The target is the A component of a fructose-specific PTS system enzyme II from Bacillales.

Target sequence: MKLAELLHKDVIKLDLSATSKEDAIKELIDLLDENGAIESKEGFEKDVYEREAQGMTGIGGGVAIPHGKSDAVRHTAIAIGRTKQPIGWETLDGKPVQAIILFAVRKEDEGNLHLKLLAKVAGALARDEVCAALLESNSKDDIIQAFDEQEGES

Starting minibinder sequence: MSEKRRRRRERKRIVLVILIIILIDVIWGIESGEDPREVLRSFREVLPIIEPILERLEAEEEAEEQ

Co-folded model of the target and the binder:
């Protein structure tokens, strides 16, 4: 499964209203639910926070990658959001977060799928143009293309 | 040049932090009752995805140090 196959304009929201981590996660869950990926918003949210309790998902550079493997997910999906102002999030660099990549992973999918998705995101974010698009672009298409070009296996 | 070096360090940090997150997920999978052999096999399947990324970043740093 390619990361680019999970990205389309309907799962990207560059104007999140959220001013807190909790509201950002809810807003992105709403986006995934609107796109048919979520069976139970409450159930998935619970599983996301159970994962958050195991260790921080703020990766630095203003980016967080919260995720959950859940029975409340109908199909594995990703949502990307950016808040209007940086918000608080547990990060190793101690800085706030503005871009959030939320992974919803279906429990019945292969058990290593979310690990592979996290690794593919690492490959993408290892390139300046992807980080710049994620944090600064006003074009959803530019963000999708940046991830797609980096995943093109080269 | 200094800005390019700073961006390279940031990219390395991001990759390493994601690796830490992956390891946390592996450990939690075992603690949550998943079969440790299946979890470790899954982690091994991630390595071919990560290794080329690390090799590229290492090569970029070595070129920068010259």
């Amino acid at each position: 499964m390619k990361l680019a196959e999970l990205l389309h304009k309907d799962v990207i929201k560059l104007d999140l209203s959220a001013t807190s981590k909790e509201d950002a996660i809810k807003e992105l869950i709403d986006l995934l639910d609107e796109n048919g990926a979520i069976e139970s918003k409450e159930g998935f949210e619970k599983d996301v926070y159970e994962r958050e309790a195991q260790g921080m998902t703020g990766i630095g550079g203003g980016v967080a990658i919260p995720h959950g493997k859940s029975d409340a997910v109908r199909h594995t999906a990703i949502a990307i959001g950016r808040t209007k102002q940086p918000i608080g999030w547990e990060t190793l660099d101690g800085k706030p977060v503005q871009a959030i990549i939320l992974f919803a992973v279906r429990k019945e999918d292969e058990g290593n799928l979310h690990l592979k998705l996290l690794a593919k995101v690492a490959g993408a974010l290892a390139r300046d143009e992807v980080c710049a698009a994620l944090l600064e672009s006003n074009s959803k298409d530019d963000i999708i293309q940046a991830f797609d070009e980096q995943e093109g296996e080269s | 040049m200094s800005e390019k070096r700073r961006r390279r360090r940031e990219r390395k940090r991001i990759v390493l932090v994601i690796l830490i997150i992956i390891l946390i997920d592996v450990i939690w999978g075992i603690e949550s009752g998943e079969d440790p052999r299946e979890v470790l096999r899954s982690f091994r399947e991630v390595l071919p995805i990560i290794e080329p990324i690390l090799e590229r970043l290492e090569a970029e740093e070595e070129a920068e140090e010259q």

All structures and binding effects here are predictions from computer-modelled interfaces, not measurements.

Q: In the binder's first helix, Arg11 forms a salt bridge with the target's Asp128 and a hydrogen bond to its Ala126 backbone. The binder's Asp25 pairs with the target's Arg51 and hydrogen-bonds to its His67 and His114. What happens with Arg11 to Asp and Asp25 to Asn?

A: The design is a far poorer predicted binder, with no reliable docked structure. Both salt bridges are probably lost, and Asp11 would face a like charge, but the edits cannot be judged separately. The starting design remains the parent.

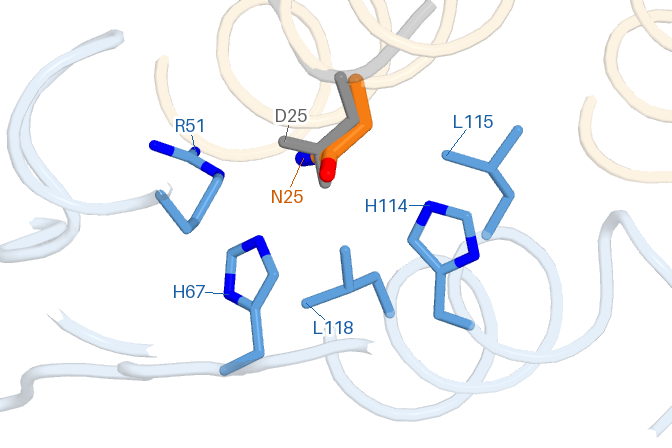
Asp25 to Asn near the target's Arg51, His67 and His114, with the old side chain gray, the new one orange and target residues blue. In every panel, a dashed line is a polar contact in that particular model; a bond that most other predictions lack is treated as absent in the text.

Q: On the binder's second helix, Ser42 touches the target's Asn112, Glu45 bonds to its Asn112 and Lys116, and Ile53 rests on its Gly123. What about Ser42 to Asn, Glu45 to Arg and Ile53 to Leu?

A: Predicted affinity is about unchanged, so the parent stays. Asn42 adds contact with the target's Gly111 and Leu53 with its Ala122, while Arg45 gives up the polar bonds. Either these positions are tolerant or gains and losses cancel.

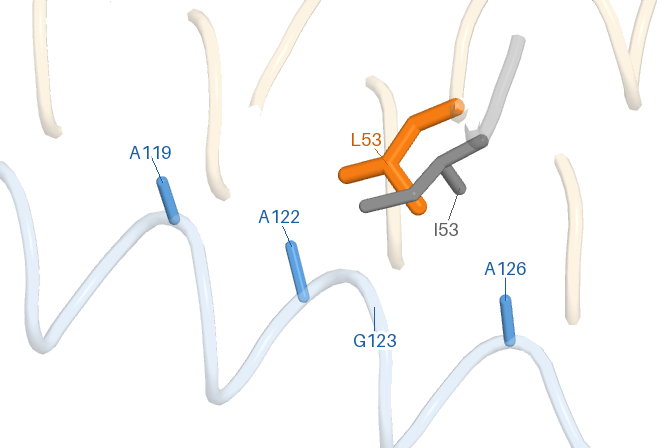
Ile53 to Leu beside the target's Ala122 and Gly123.

Q: Take the binder's Asp25, Glu45 and Ile53 again, paired with the target's Arg51, Lys116 and Gly123 respectively. What do Asp25 to Asn, Glu45 to Asn and Ile53 to Met do?

A: They are expected to reduce affinity sharply and are dropped. No dependable binding arrangement emerges. Since positions 45 and 53 have accepted other residues, suspicion falls on Asn25, which has aspartate's shape without its charge.

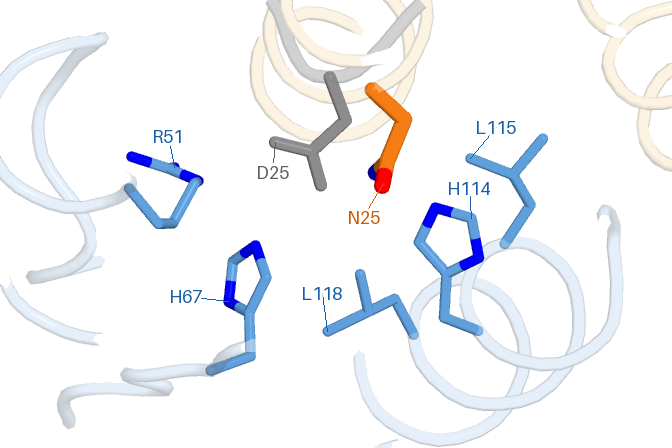
Asp25 to Asn among the target's Arg51, His67 and His114.

Q: In the binder's first helix, Glu10 hydrogen-bonds to the target's Gly61 backbone and lies near its Asp93, while Gly29 has no lasting contact. How do Glu10 to Met and Gly29 to Met fare?

A: This design is a better predicted binder and becomes the parent. Met10 lies against the target's Gly61, and Met29 reaches its Leu115. Relief of charge repulsion, added hydrophobic contact and a helix steadied by replacing glycine could each contribute.

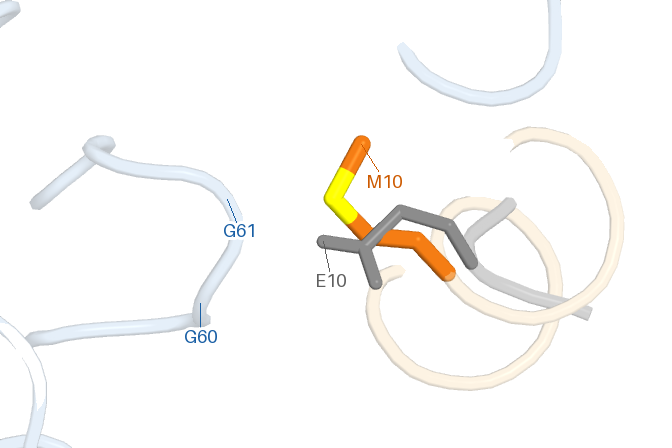
Glu10 to Met beside the target's Gly60 and Gly61.

Q: The binder's Ile21 sits against the target's Thr57 and Ile65, one turn from Asp25 and its bonds to the target's Arg51 and histidines. What follows from Ile21 to Gln and Asp25 to Ala, plus Ile53 to Leu over the target's Gly123?

A: A large reduction in affinity is expected, with no trustworthy complex, and the parent stands. Ala25 cannot make aspartate's bonds, and Gln21 puts a polar group at a hydrophobic contact. Every design replacing Asp25 has lost its predicted fit, though always with other edits present.

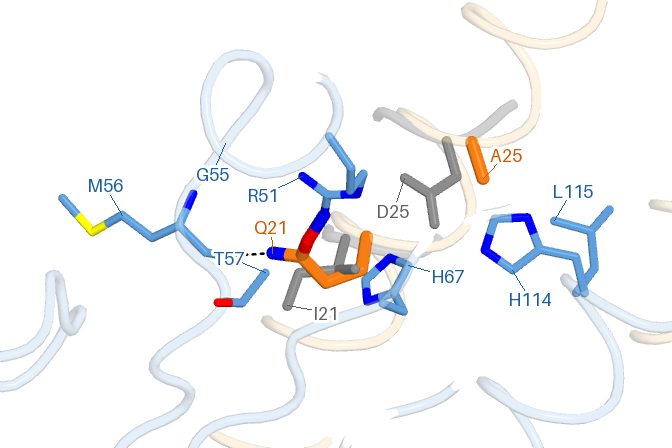
Ile21 to Gln and Asp25 to Ala near the target's Arg51, Thr57, His67 and His114.

Q: The binder's Ile18 nestles among the target's Ile59, Leu118, Val121 and Ala122. Its Ile24 meets the target's Gln54, and its Ile50 the target's Ala119. What about Ile18 to Val, Ile24 to Leu and Ile50 to Leu?

A: The result is a poorer predicted binder and is set aside. Val18 trades the target's Val121 for Ile65, Leu24 leaves Gln54 and only grazes Gly55, and Leu50 keeps Ala119. Looser packing at 18 or 24 is a plausible cause, suggesting that shape matters even among similar side chains.

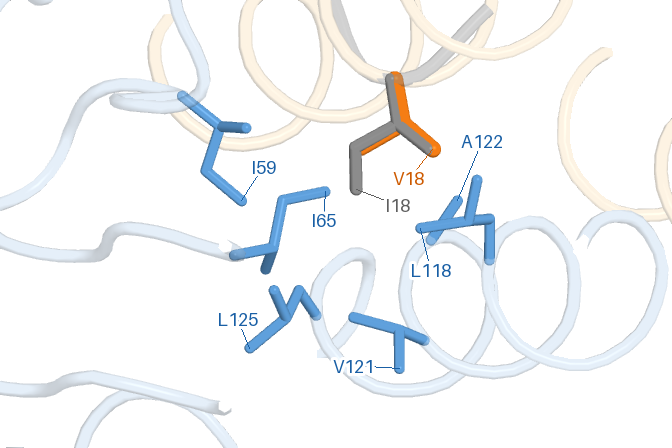
Ile18 to Val among the target's Ile59, Ile65, Leu118, Val121 and Ala122.

Q: The binder's Arg13 hydrogen-bonds to the target's Leu92 backbone and touches its Asp93. The binder's Val17 contacts the target's Ile59 and Leu92, and its Val46 the target's Leu115 and Lys116. What comes of Arg13 to Phe, Val17 to Ser and Val46 to Ala?

A: Together they are expected to enhance affinity, and all pass into the new parent. Phe13 spreads across the target's Ile59, Gly60, Leu92 and Asp93, while Ser17 keeps only Ile59 and Ala46 only Leu115. The ring's broad coverage of these loops may explain the gain, though no edit is tested alone.

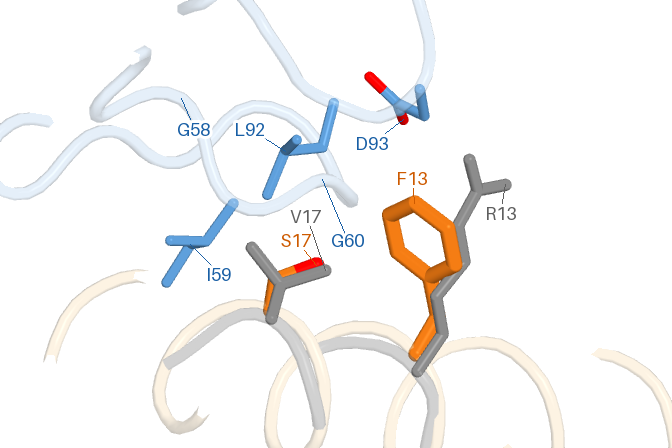
Arg13 to Phe and Val17 to Ser by the target's Ile59, Gly60, Leu92 and Asp93.

Q: Phe43, on the binder's second helix, only brushes the target's Leu115. What does Phe43 to Arg do?

A: It is expected to reduce affinity and is not kept. Arg43 brushes the same leucine, so its contacts do not explain the drop. Perhaps the ring supports packing between the binder's helices, or a charge is unwelcome here.

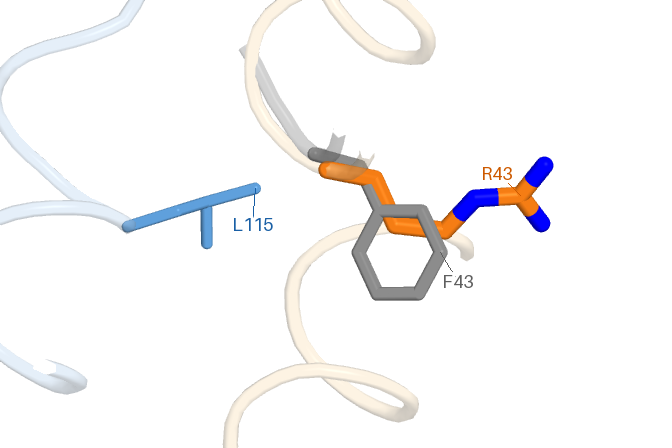
Phe43 to Arg near the target's Leu115.

Q: With the binder's Ile18 in its hydrophobic pocket around the target's Leu118 and Val121, and its Ile53 on the target's Gly123, how do Ile18 to Arg and Ile53 to Val compare?

A: They make a poorer predicted binder, and the parent holds. Val53 keeps its contact. Arg18 hydrogen-bonds to the target's Ala122 and Leu125 backbones but leaves Leu118 and Val121, and the binder's Arg11 loses its backbone bond. The new bonds probably cannot repay the cost of putting a charge in a nonpolar pocket.

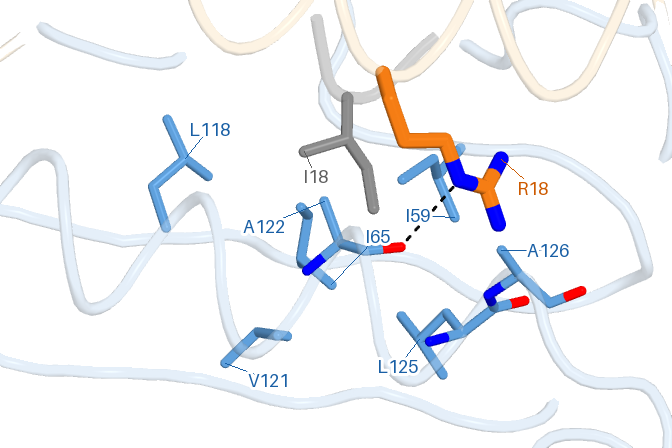
Ile18 to Arg among the target's Ile59, Leu118, Val121, Ala122 and Leu125.

Q: The binder's Met29 now lies against the target's His114 and Leu115. What is the effect of Met29 to Phe?

A: Little change in affinity is expected, and methionine stays. Phe29 keeps both partners and also reaches the target's Lys69. Either hydrophobic side chain appears able to cover this patch.

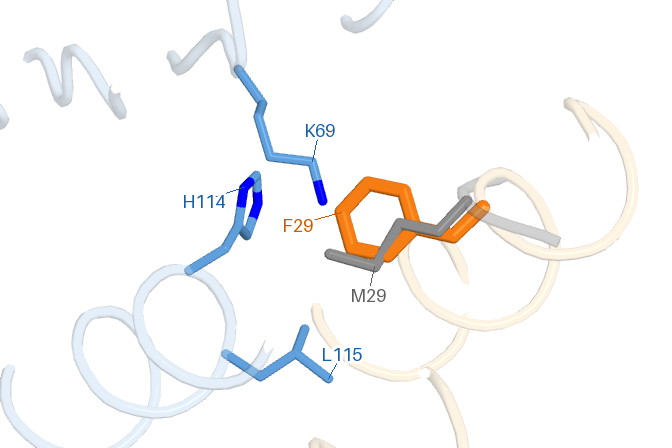
Met29 to Phe near the target's Lys69, His114 and Leu115.

Q: Return to the binder's Phe43, at the fringe of the target's Leu115. What about Phe43 to Tyr?

A: This is a comparable predicted binder, so the parent is retained. Tyr43 makes the same glancing contact. Set beside the arginine result, this suggests a preference for an uncharged aromatic ring.

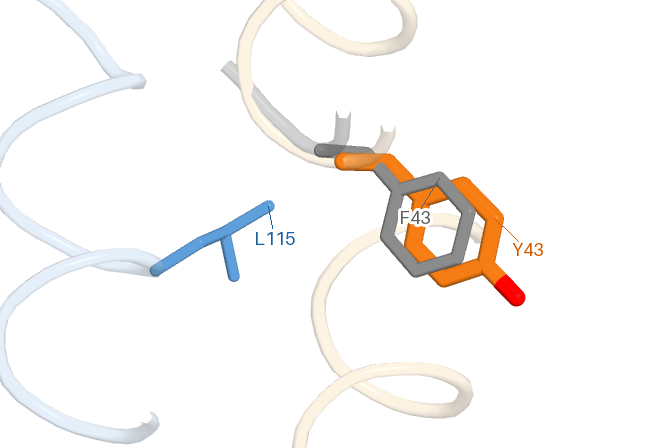
Phe43 to Tyr near the target's Leu115.

Q: In the current parent, the binder's Glu45 hydrogen-bonds to the target's Asn112. How does Glu45 to Gln fare?

A: Predicted affinity holds roughly steady, and the edit is not adopted. The amide of Gln45 makes the same hydrogen bond, so a negative charge seems dispensable here.

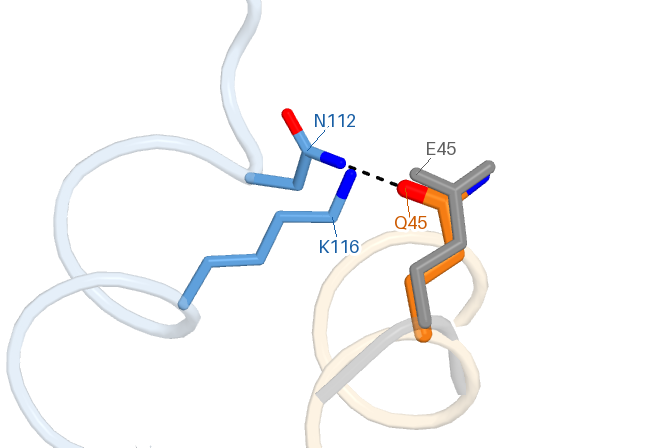
Glu45 to Gln beside the target's Asn112 and Lys116.

Q: Ile14, in the binder's first helix, touches the target's Ile59, Gly60 and Leu125. What happens with Ile14 to Phe?

A: The design is neither a better nor a poorer predicted binder, and isoleucine remains. Phe14 extends to the target's Gly61, Val63 and Cys131, while the binder's Arg7 loses touch with the target's Asp128. There seems to be room for a ring, but no net reward.

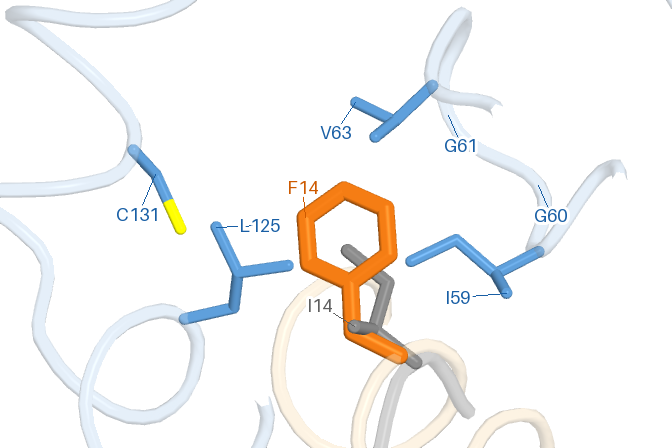
Ile14 to Phe among the target's Ile59, Gly60, Gly61, Val63, Leu125 and Cys131.

Q: Glu34, in the loop between the binder's helices, forms a salt bridge with the target's Lys69. What does Glu34 to Leu do?

A: This edit is expected to enhance affinity and gives the next parent. Leu34 rests against the target's Glu110, and the binder's Trp28 picks up the target's Lys69. An exposed salt bridge is often worth little, and leucine may fit better beside the acidic Glu110 than another glutamate does.

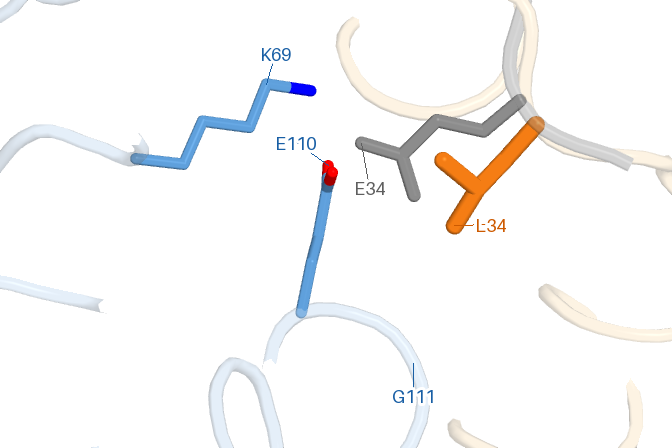
Glu34 to Leu near the target's Lys69, Glu110 and Gly111.

Q: The binder's Ile14 still meets the target's Ile59, Gly60 and Leu125. What about Ile14 to Met?

A: No appreciable shift in affinity is expected, and the parent is unchanged. Met14 also reaches the target's Val63 and Cys131. As with phenylalanine, wider contact brings no predicted gain, perhaps because isoleucine already covers the useful surface.

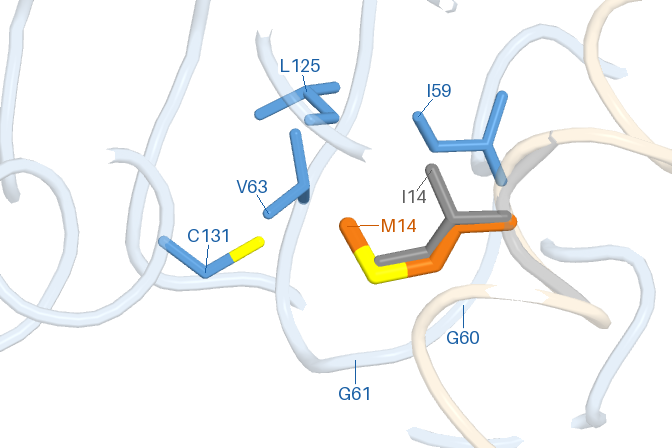
Ile14 to Met among the target's Ile59, Gly60, Val63, Leu125 and Cys131.

Q: Ile20, in the binder's first helix, has no consistent contact with the target. What follows from Ile20 to Arg?

A: The design is a similar predicted binder and is not carried forward. Arg20 reaches the target's Leu92 without forming a salt bridge. The position probably lies far enough toward the rim for its charge to stay in water.

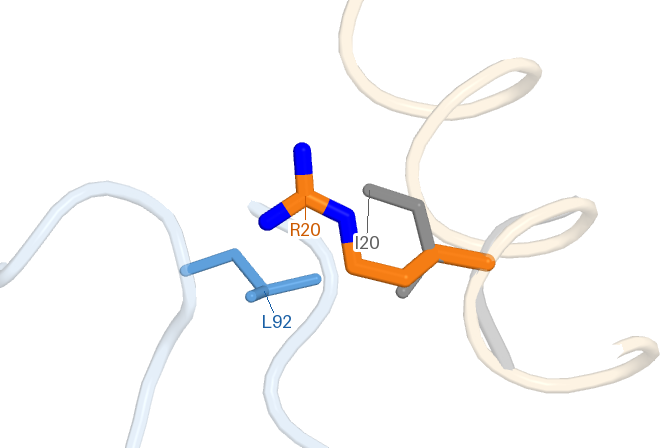
Ile20 to Arg near the target's Leu92.

The best design overall carries Glu10 to Met, Arg13 to Phe, Val17 to Ser, Gly29 to Met, Glu34 to Leu and Val46 to Ala. It is a far better predicted binder than the start, and its interface is modelled with confidence.

Final sequence: MSEKRRRRRMRKFIVLSILIIILIDVIWMIESGLDPREVLRSFREALPIIEPILERLEAEEEAEEQ

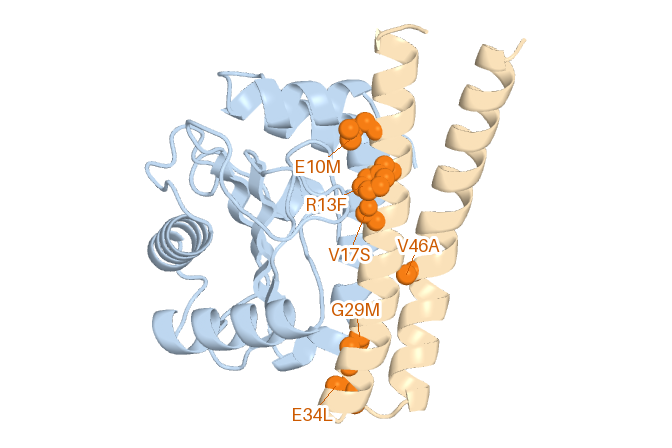
The final complex, with the target pale blue, the binder pale orange and side chains that differ from the start as orange spheres.

The predictions favor a first helix with a hydrophobic middle and charged anchors on either side. The binder's Asp25 faces the target's Arg51, His67 and His114, and its Arg11 faces the target's Asp128. Between them, isoleucines at binder positions 18, 21 and 22 cover the target's Ile59, Ile65, Leu118 and Ala119. Replacing the anchors, shrinking or charging position 18, and making 21 polar all look best avoided, although that evidence comes from combined edits.

Around this core, the predictions favor leucine at binder position 34 beside the target's Glu110. They also favor Met10 with Met29, near the target's Gly61 and Leu115 respectively, and Phe13 over the target's Ile59 and Leu92, accompanied by Ser17 and Ala46. Binder position 43 does best with an aromatic ring and poorly with arginine. Positions 14 and 29 accept different sizeable hydrophobic side chains, and 20 and 45 tolerate a change of charge, but extra contact at these sites does not by itself improve predicted affinity.